Editing a nanobody against an Aha1-like domain protein

The target is an Activator of Hsp90 ATPase homologue 1/2-like C-terminal domain-containing protein from Actinomycetota, and the sequence used may be one domain of it. The site spans strands, helices and loops, and mixes aromatic side chains with positively charged ones.

Target sequence: MTQHGIYTTVDDRPAVRFDRRLPHPVAAVWRGVTDPGELAHWFPCAVELDGLRPGAAMRFDFGGGFVLDGEVLELDVPRRFAFRWGKDVVRLELDPDGDDATLLSFVHVLHEEGEDAAAKTMAGWHVCLDAMEAALAGAPIAPSGGPSPERRRRYDEYVAAGVPAGAAIPGT

The starting binder is a 115-residue nanobody: QLQLVESGGGLVQAGGSMRLSCAASRNSVLDEMGWHRQAPGKQRELVAKISVYSTYYADSVKGRFTISRDNTKNTVYLQMNSLKVEDTAVYYCAADPSAVAPYYWGQGTQVTVSS

The two are predicted to dock like this:
Amino acid sequence: MTQHGIYTTVDDRPAVRFDRRLPHPVAAVWRGVTDPGELAHWFPCAVELDGLRPGAAMRFDFGGGFVLDGEVLELDVPRRFAFRWGKDVVRLELDPDGDDATLLSFVHVLHEEGEDAAAKTMAGWHVCLDAMEAALAGAPIAPSGGPSPERRRRYDEYVAAGVPAGAAIPGT
Amino acid sequence: QLQLVESGGGLVQAGGSMRLSCAASRNSVLDEMGWHRQAPGKQRELVAKISVYSTYYADSVKGRFTISRDNTKNTVYLQMNSLKVEDTAVYYCAADPSAVAPYYWGQGTQVTVSS
Repeated sequence: MTQHGIYTTVDDRPAVRFDRRLPHPVAAVWRGVTDPGELAHWFPCAVELDGLRPGAAMRFDFGGGFVLDGEVLELDVPRRFAFRWGKDVVRLELDPDGDDATLLSFVHVLHEEGEDAAAKTMAGWHVCLDAMEAALAGAPIAPSGGPSPERRRRYDEYVAAGVPAGAAIPGT
Repeated sequence: QLQLVESGGGLVQAGGSMRLSCAASRNSVLDEMGWHRQAPGKQRELVAKISVYSTYYADSVKGRFTISRDNTKNTVYLQMNSLKVEDTAVYYCAADPSAVAPYYWGQGTQVTVSS
């Protein structure tokens, strides 16, 4: 089982998907993906949330004056959390694997014309999810959504695997 | 609030050169910046882009256009050489502040190549 994501389609939109088995109970993983203190160890931006409920506004602050708006779309504690990410959608699903492990499905659904961003988005989430796993294991590392040698390595791997990487409609 | 300001467009004779600039309104490092263009009656197309990882050029401009970046100014440049009438278009700057964030777009600058 590789920790690599796959490029796919969800509801006729381009999407990137990660499936990971985490050796932690579902309650611990749920805190890792919803609690602001836990998110700070791995999530690529500061998150402001008006409340953890469908319809609540979210703000994603990447620094440098860049803020992305969002909204909680789905919440089914401790199993499902989905939110709007600008024009995109991020969905997380947690399924128990016995008492001591969790199957995570992480899906970022790109907007209809967003396929050019697939490889960079996969590289970004790959390194972020690695940071999340480290934090869950008690060895948190710096958040990793920005430039890094590790992200470059993953980007190159996804491009080599044929994930769209900036091919729009070249020429005629 | 992030804004992208294009400059450097105008009228040029075929075979000539022109340099476009795009500056971000904030002094922050952006992951990816690039140029798209839209000719009259055509769809917008990617021309070139640059990230910390790589550069990309559309086949129609390879060898003639060069993209470069000054991260200390959050500015991207497009050097366009050996211009053709077919290069006539509105050129738009695009920027991506993070690998997982969507693109931001500038207002565009007109490039007109006359025979």

All structures and binding outcomes here come from computer prediction, and none from an experiment. Numbering is sequential along each chain and follows no antibody scheme. Each candidate is built from and compared with the parent sequence, the best design so far.

The first candidate, p.Ala101Trp in the binder's CDR3 loop, is predicted to bind worse. A methyl group becomes a bulky indole, which may be hard to accommodate, but neither this candidate nor the starting design is placed reliably on the target.

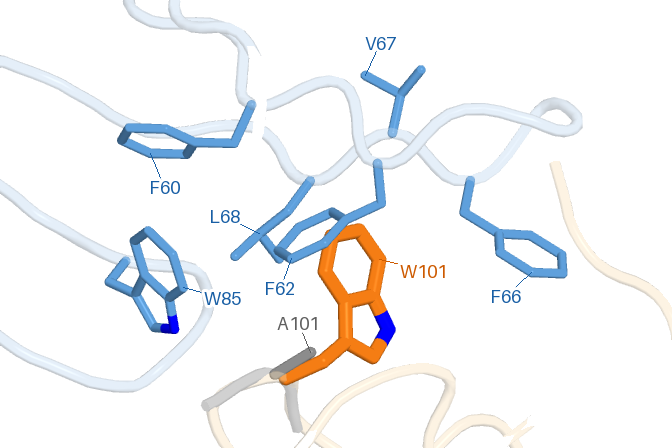
The edit p.Ala101Trp, with the old side chain in gray, the new one in orange, and target residues including Phe62, Phe66 and Trp85 in blue. In every panel, a dashed line is a polar contact in that particular model; the text goes by what most predictions agree on, which may be fewer bonds.

With p.Ser28Tyr + p.Pro97Ile, the modelled interaction stays about the same. CDR1 gains an aromatic ring and CDR3 loses a rigid proline, yet the binder's position remains uncertain. Neither edit is kept.

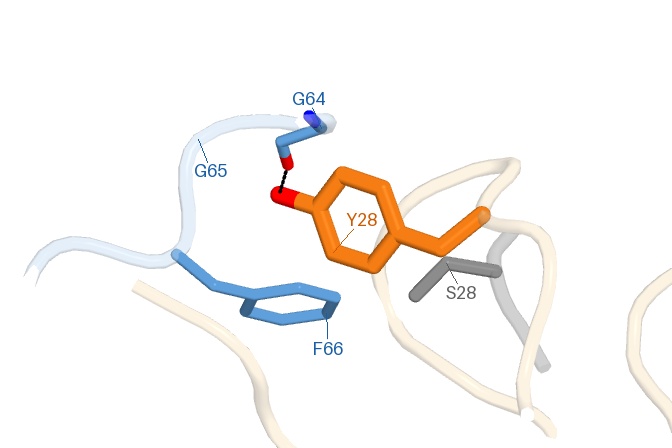
The edit p.Ser28Tyr with target Gly64, Gly65 and Phe66.

The pair p.Asp31Lys + p.Ala101Ile is predicted to impair binding. It reverses a charge in CDR1 and adds a branched side chain in CDR3. There are no dependable contacts to examine, and either edit could be responsible.

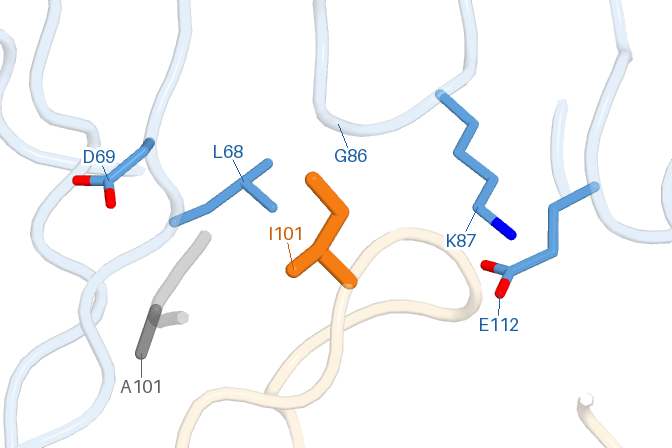
The edit p.Ala101Ile with target Leu68, Asp69 and Lys87, the old binder overlaid on the new pose.

In CDR2, p.Lys49Arg leaves predicted binding essentially unchanged. Arginine retains the positive charge and donates a hydrogen bond to the backbone of target Ala165, whereas the lysine's contacts are uncertain. The bond brings no clear advantage, so Lys49 stays.

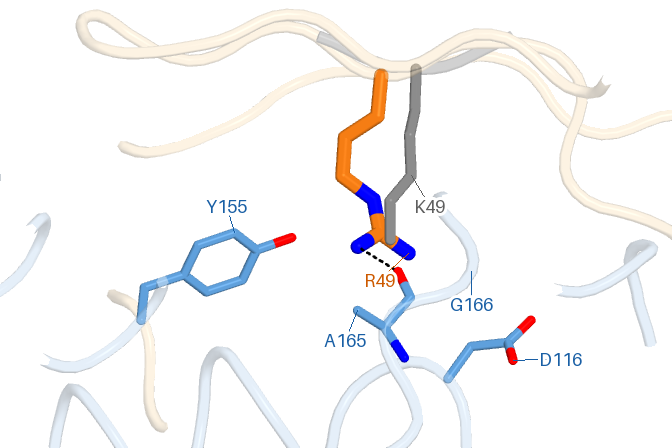
The edit p.Lys49Arg with target Asp116, Tyr155 and Ala165.

The candidate p.Tyr56Asn + p.Ser98Gly is about as likely to bind as the parent sequence, by the model. Asn56 in CDR2 finds no lasting partner, and Gly98 in CDR3 only grazes target Lys120. These smaller residues appear to offer little and are not adopted.

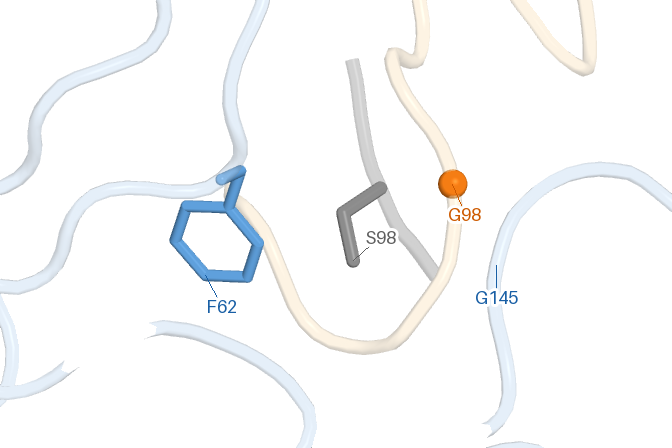
The edit p.Ser98Gly with target Phe62 and Gly145.

With p.Val100Glu + p.Pro102Trp, the modelled interaction gets weaker. CDR3 trades a small hydrophobic side chain for a charged one, and a proline for a large aromatic residue. Neither complex is defined well enough to show which matters.

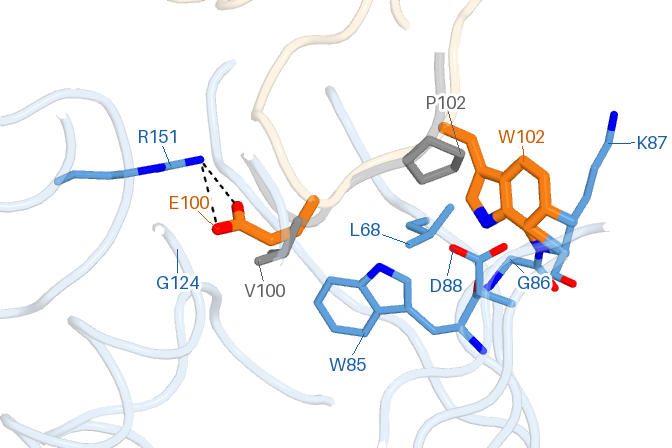
The edits p.Val100Glu + p.Pro102Trp with target Leu68, Trp85 and Arg151.

On its own, p.Val100Trp is predicted to impair binding. The contacts are uncertain before and after. Since both residues are hydrophobic, the result suggests that size or shape matters at this CDR3 position.

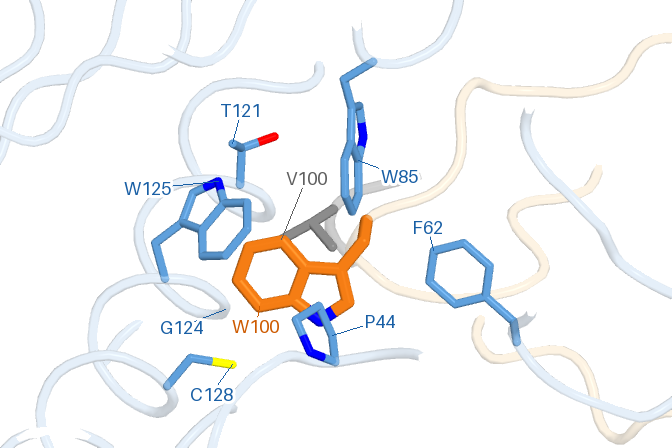
The edit p.Val100Trp with target Pro44, Trp85 and Trp125.

The candidate p.Ser28His + p.Val100Met is less likely to bind, by the model. It too lacks a reliable placement. Methionine is longer and more flexible than valine and may fit less well, but the histidine in CDR1 could equally account for the loss.

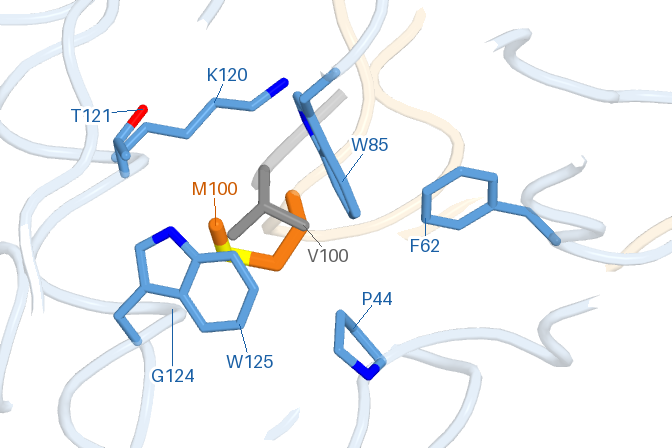
The edit p.Val100Met with target Pro44, Trp85 and Gly124.

Farther along CDR3, p.Pro102Tyr + p.Tyr104Met weakens the modelled interaction. One position loses its backbone constraint and the other its aromatic ring. No trustworthy contacts explain the result.

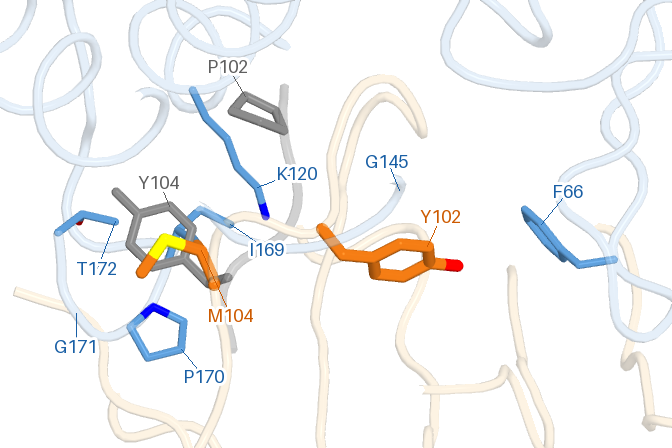
The edits p.Pro102Tyr + p.Tyr104Met with target Phe66, Lys120 and Ile169, the old binder overlaid on the new pose.

A candidate edited at the same positions, p.Pro102Leu + p.Tyr104Arg, is predicted to bind worse. Its placement is again unresolved. Two different pairs of replacements now suggest that binder Pro102, Tyr104 or both are useful. The starting design is still the parent sequence.

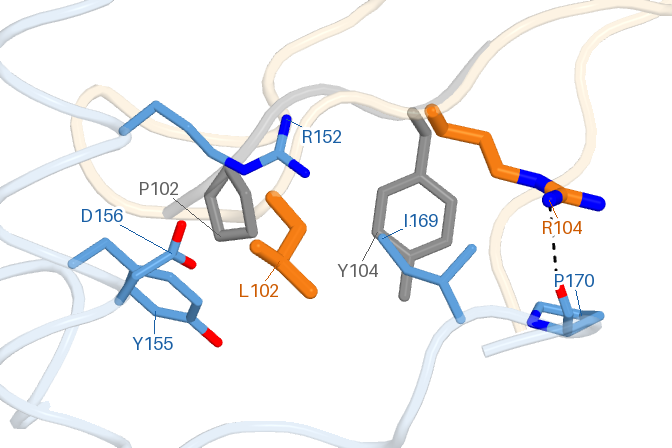
The edits p.Pro102Leu + p.Tyr104Arg with target Arg152, Tyr155 and Asp156, the old binder overlaid on the new pose.

The pair p.Leu30Ile + p.Ala99Ser is predicted to improve binding. The previously uncertain placement gives way to a defined one, in which Ile30 of CDR1 rests against target Phe66. In CDR3, Ser99 lies against target Arg151, hydrogen-bonds through its backbone to target Lys120, and also bonds to that lysine's backbone. Isoleucine branches closer to the main chain than leucine and may fit the phenyl ring better, while serine adds a hydroxyl in a polar setting. This comparison alone cannot divide the credit, and both edits enter the parent sequence.

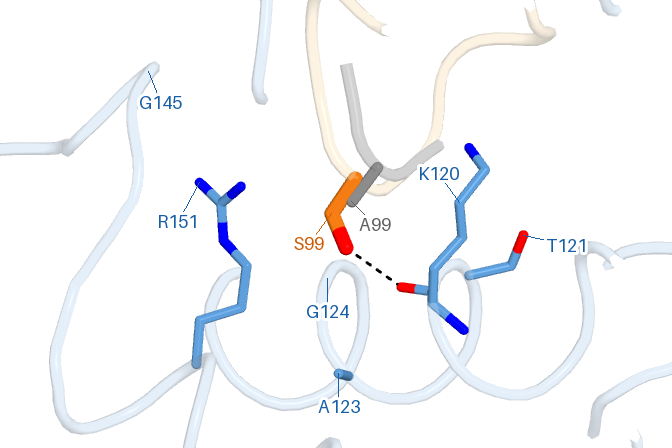
The edit p.Ala99Ser with target Lys120, Gly124 and Arg151.

With p.Val100Asn, the modelled interaction gets much weaker. In the parent sequence, Val100 nestles among target Pro44, Trp85, Gly124 and Trp125, and its backbone hydrogen-bonds to Trp85. With asparagine, the binder loses its reliable placement. The two residues are similar in size, so the likely cause is a polar amide that is poorly suited to this largely hydrophobic pocket.

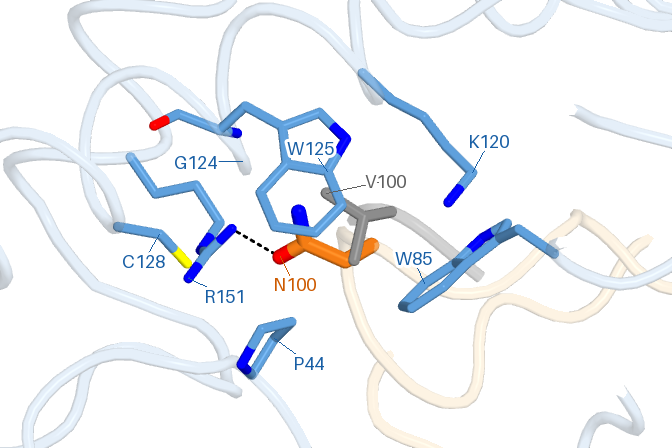
The edit p.Val100Asn with target Pro44, Trp85 and Trp125.

At the base of CDR3, p.Ala95Leu makes the nanobody less likely to bind, by the model. Ala95 sits against target Phe66, whereas the leucine version has no settled position. There may be room beside the ring for a methyl group and little more, and alanine stays.

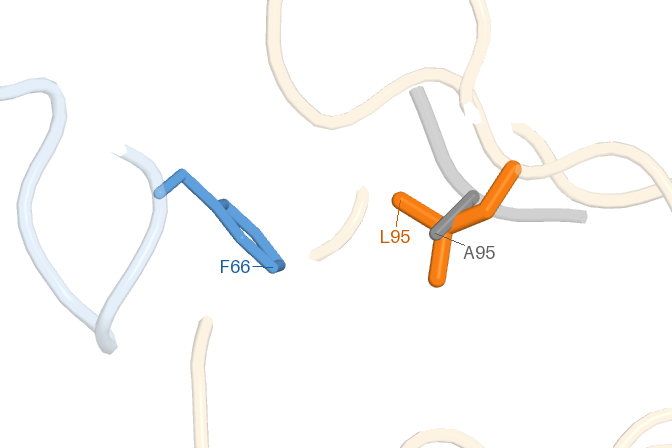
The edit p.Ala95Leu with target Phe66.

The CDR1 candidate p.Asp31Asn + p.Glu32Trp is predicted to bind far worse. Before the edits, Asp31 touches target Pro147 and forms a salt bridge with target Arg151, while Glu32 has no consistent partner. Afterward the complex is poorly defined. Neutral asparagine cannot keep the salt bridge, which is a plausible cause, although the bulky tryptophan and the loss of a second negative charge may contribute. Both edits are discarded.

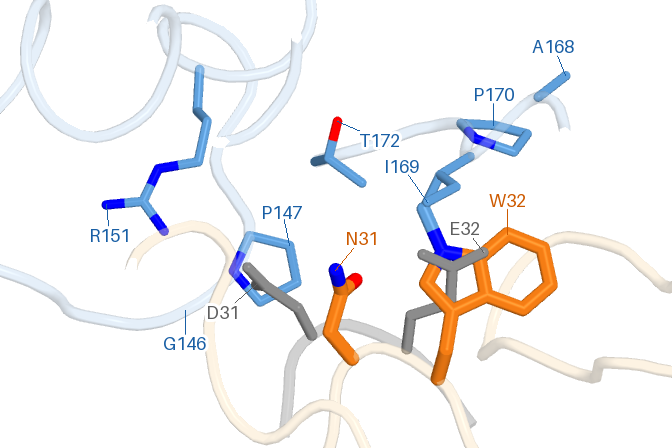
The edits p.Asp31Asn + p.Glu32Trp with target Pro147, Arg151 and Ile169.

The reversion p.Ser99Ala makes little difference to predicted binding. Alanine gives up the hydrogen bond to the backbone of target Lys120, but keeps its own backbone bond to that residue and its contact with target Arg151. The hydroxyl therefore seems dispensable, which points to Ile30 as the main source of the earlier gain. The parent sequence retains Ser99.

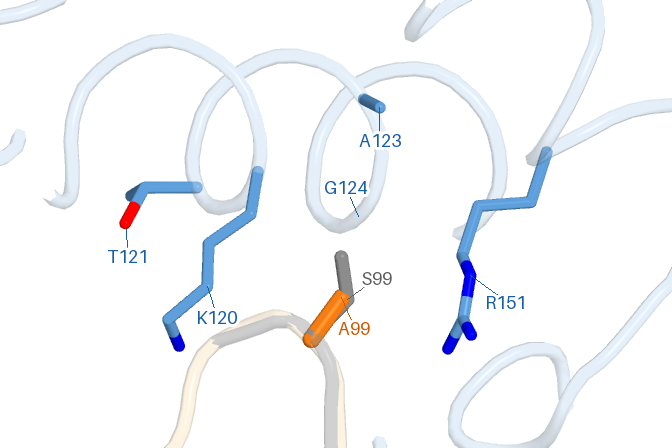
The edit p.Ser99Ala with target Lys120, Gly124 and Arg151.

In CDR3, p.Asp96Ser strengthens the modelled interaction. Asp96 forms a salt bridge with target Lys120, whereas serine scarcely reaches that residue, so the contacts do not explain the gain. One possibility is that stripping water from the carboxylate costs more than the ion pair returns. Ser96 is carried forward.

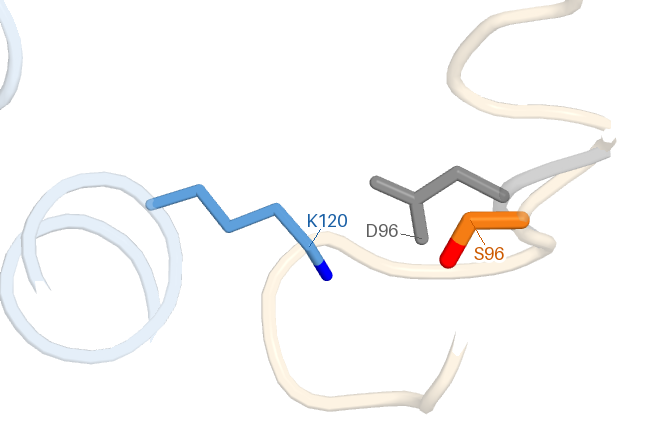
The edit p.Asp96Ser with target Lys120.

The candidate p.Ser54Gly + p.Ala101Ser is predicted to bind better, and both edits are kept. Position 54 in CDR2 has no stable target contact in either form. Ser101, like alanine, lies against target Phe62 and hydrogen-bonds through its backbone to target Lys120. The differences appear elsewhere, as new hydrogen bonds join binder Lys49 to the backbone of target Ala165, binder Tyr56 to target Tyr155, and binder Ser96 to target Lys120. Meanwhile, binder Ser99 loses its packing against target Lys120 and a bond to the backbone of target Gly124, and binder Val100 loses contact with target Thr121. The loops seem to settle differently, but the effect cannot be assigned to either edit alone.

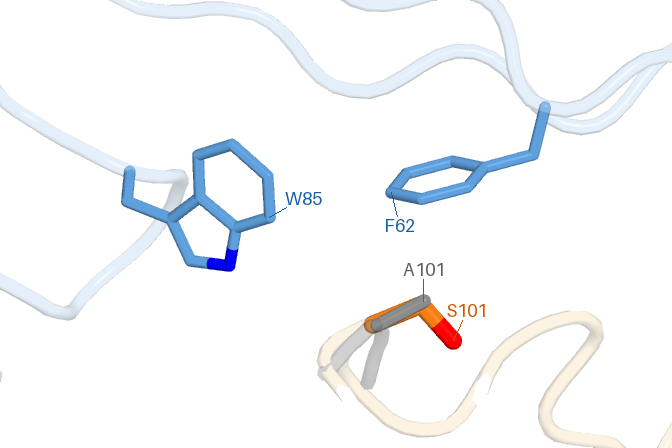
The edit p.Ala101Ser with target Phe62 and Trp85.

The best design overall carries p.Leu30Ile + p.Ser54Gly + p.Asp96Ser + p.Ala99Ser + p.Ala101Ser. It is predicted to bind far better than the starting design, with moderate confidence in the modelled interface.

Final sequence: QLQLVESGGGLVQAGGSMRLSCAASRNSVIDEMGWHRQAPGKQRELVAKISVYGTYYADSVKGRFTISRDNTKNTVYLQMNSLKVEDTAVYYCAASPSSVSPYYWGQGTQVTVSS

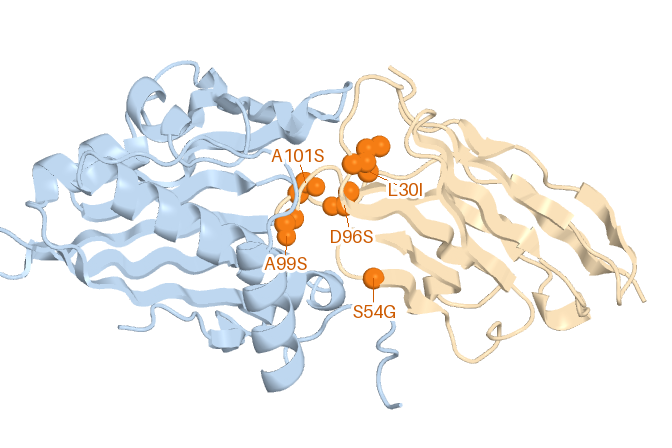
The whole final complex, with the target in pale blue, the binder in pale orange, and side chains that differ from the start as orange spheres.

Against this target, the predictions favor an interface centred on CDR3, with a compact hydrophobic valine at binder position 100 among target Pro44, Trp85 and Trp125. They also favor nonpolar cover for target Phe66, supplied by binder Ile30, Ala95, Pro97 and Tyr104, with binder Pro102 against target Leu68. Around target Lys120, small neutral residues do well: serine at binder position 96, and serine or alanine at 99 and 101, where the backbone does much of the hydrogen bonding. An acidic residue at binder position 31 complements target Arg151. In CDR2, Tyr53 lies against target Lys120, Arg151, Arg152 and Tyr155, although no edit tests its importance.

The predictions disfavor polar asparagine or bulky tryptophan at binder position 100, and large side chains at 95 and 101. On the less certain evidence of paired edits, they also argue against removing the acidic pair at 31 and 32 or replacing Pro102 and Tyr104 together.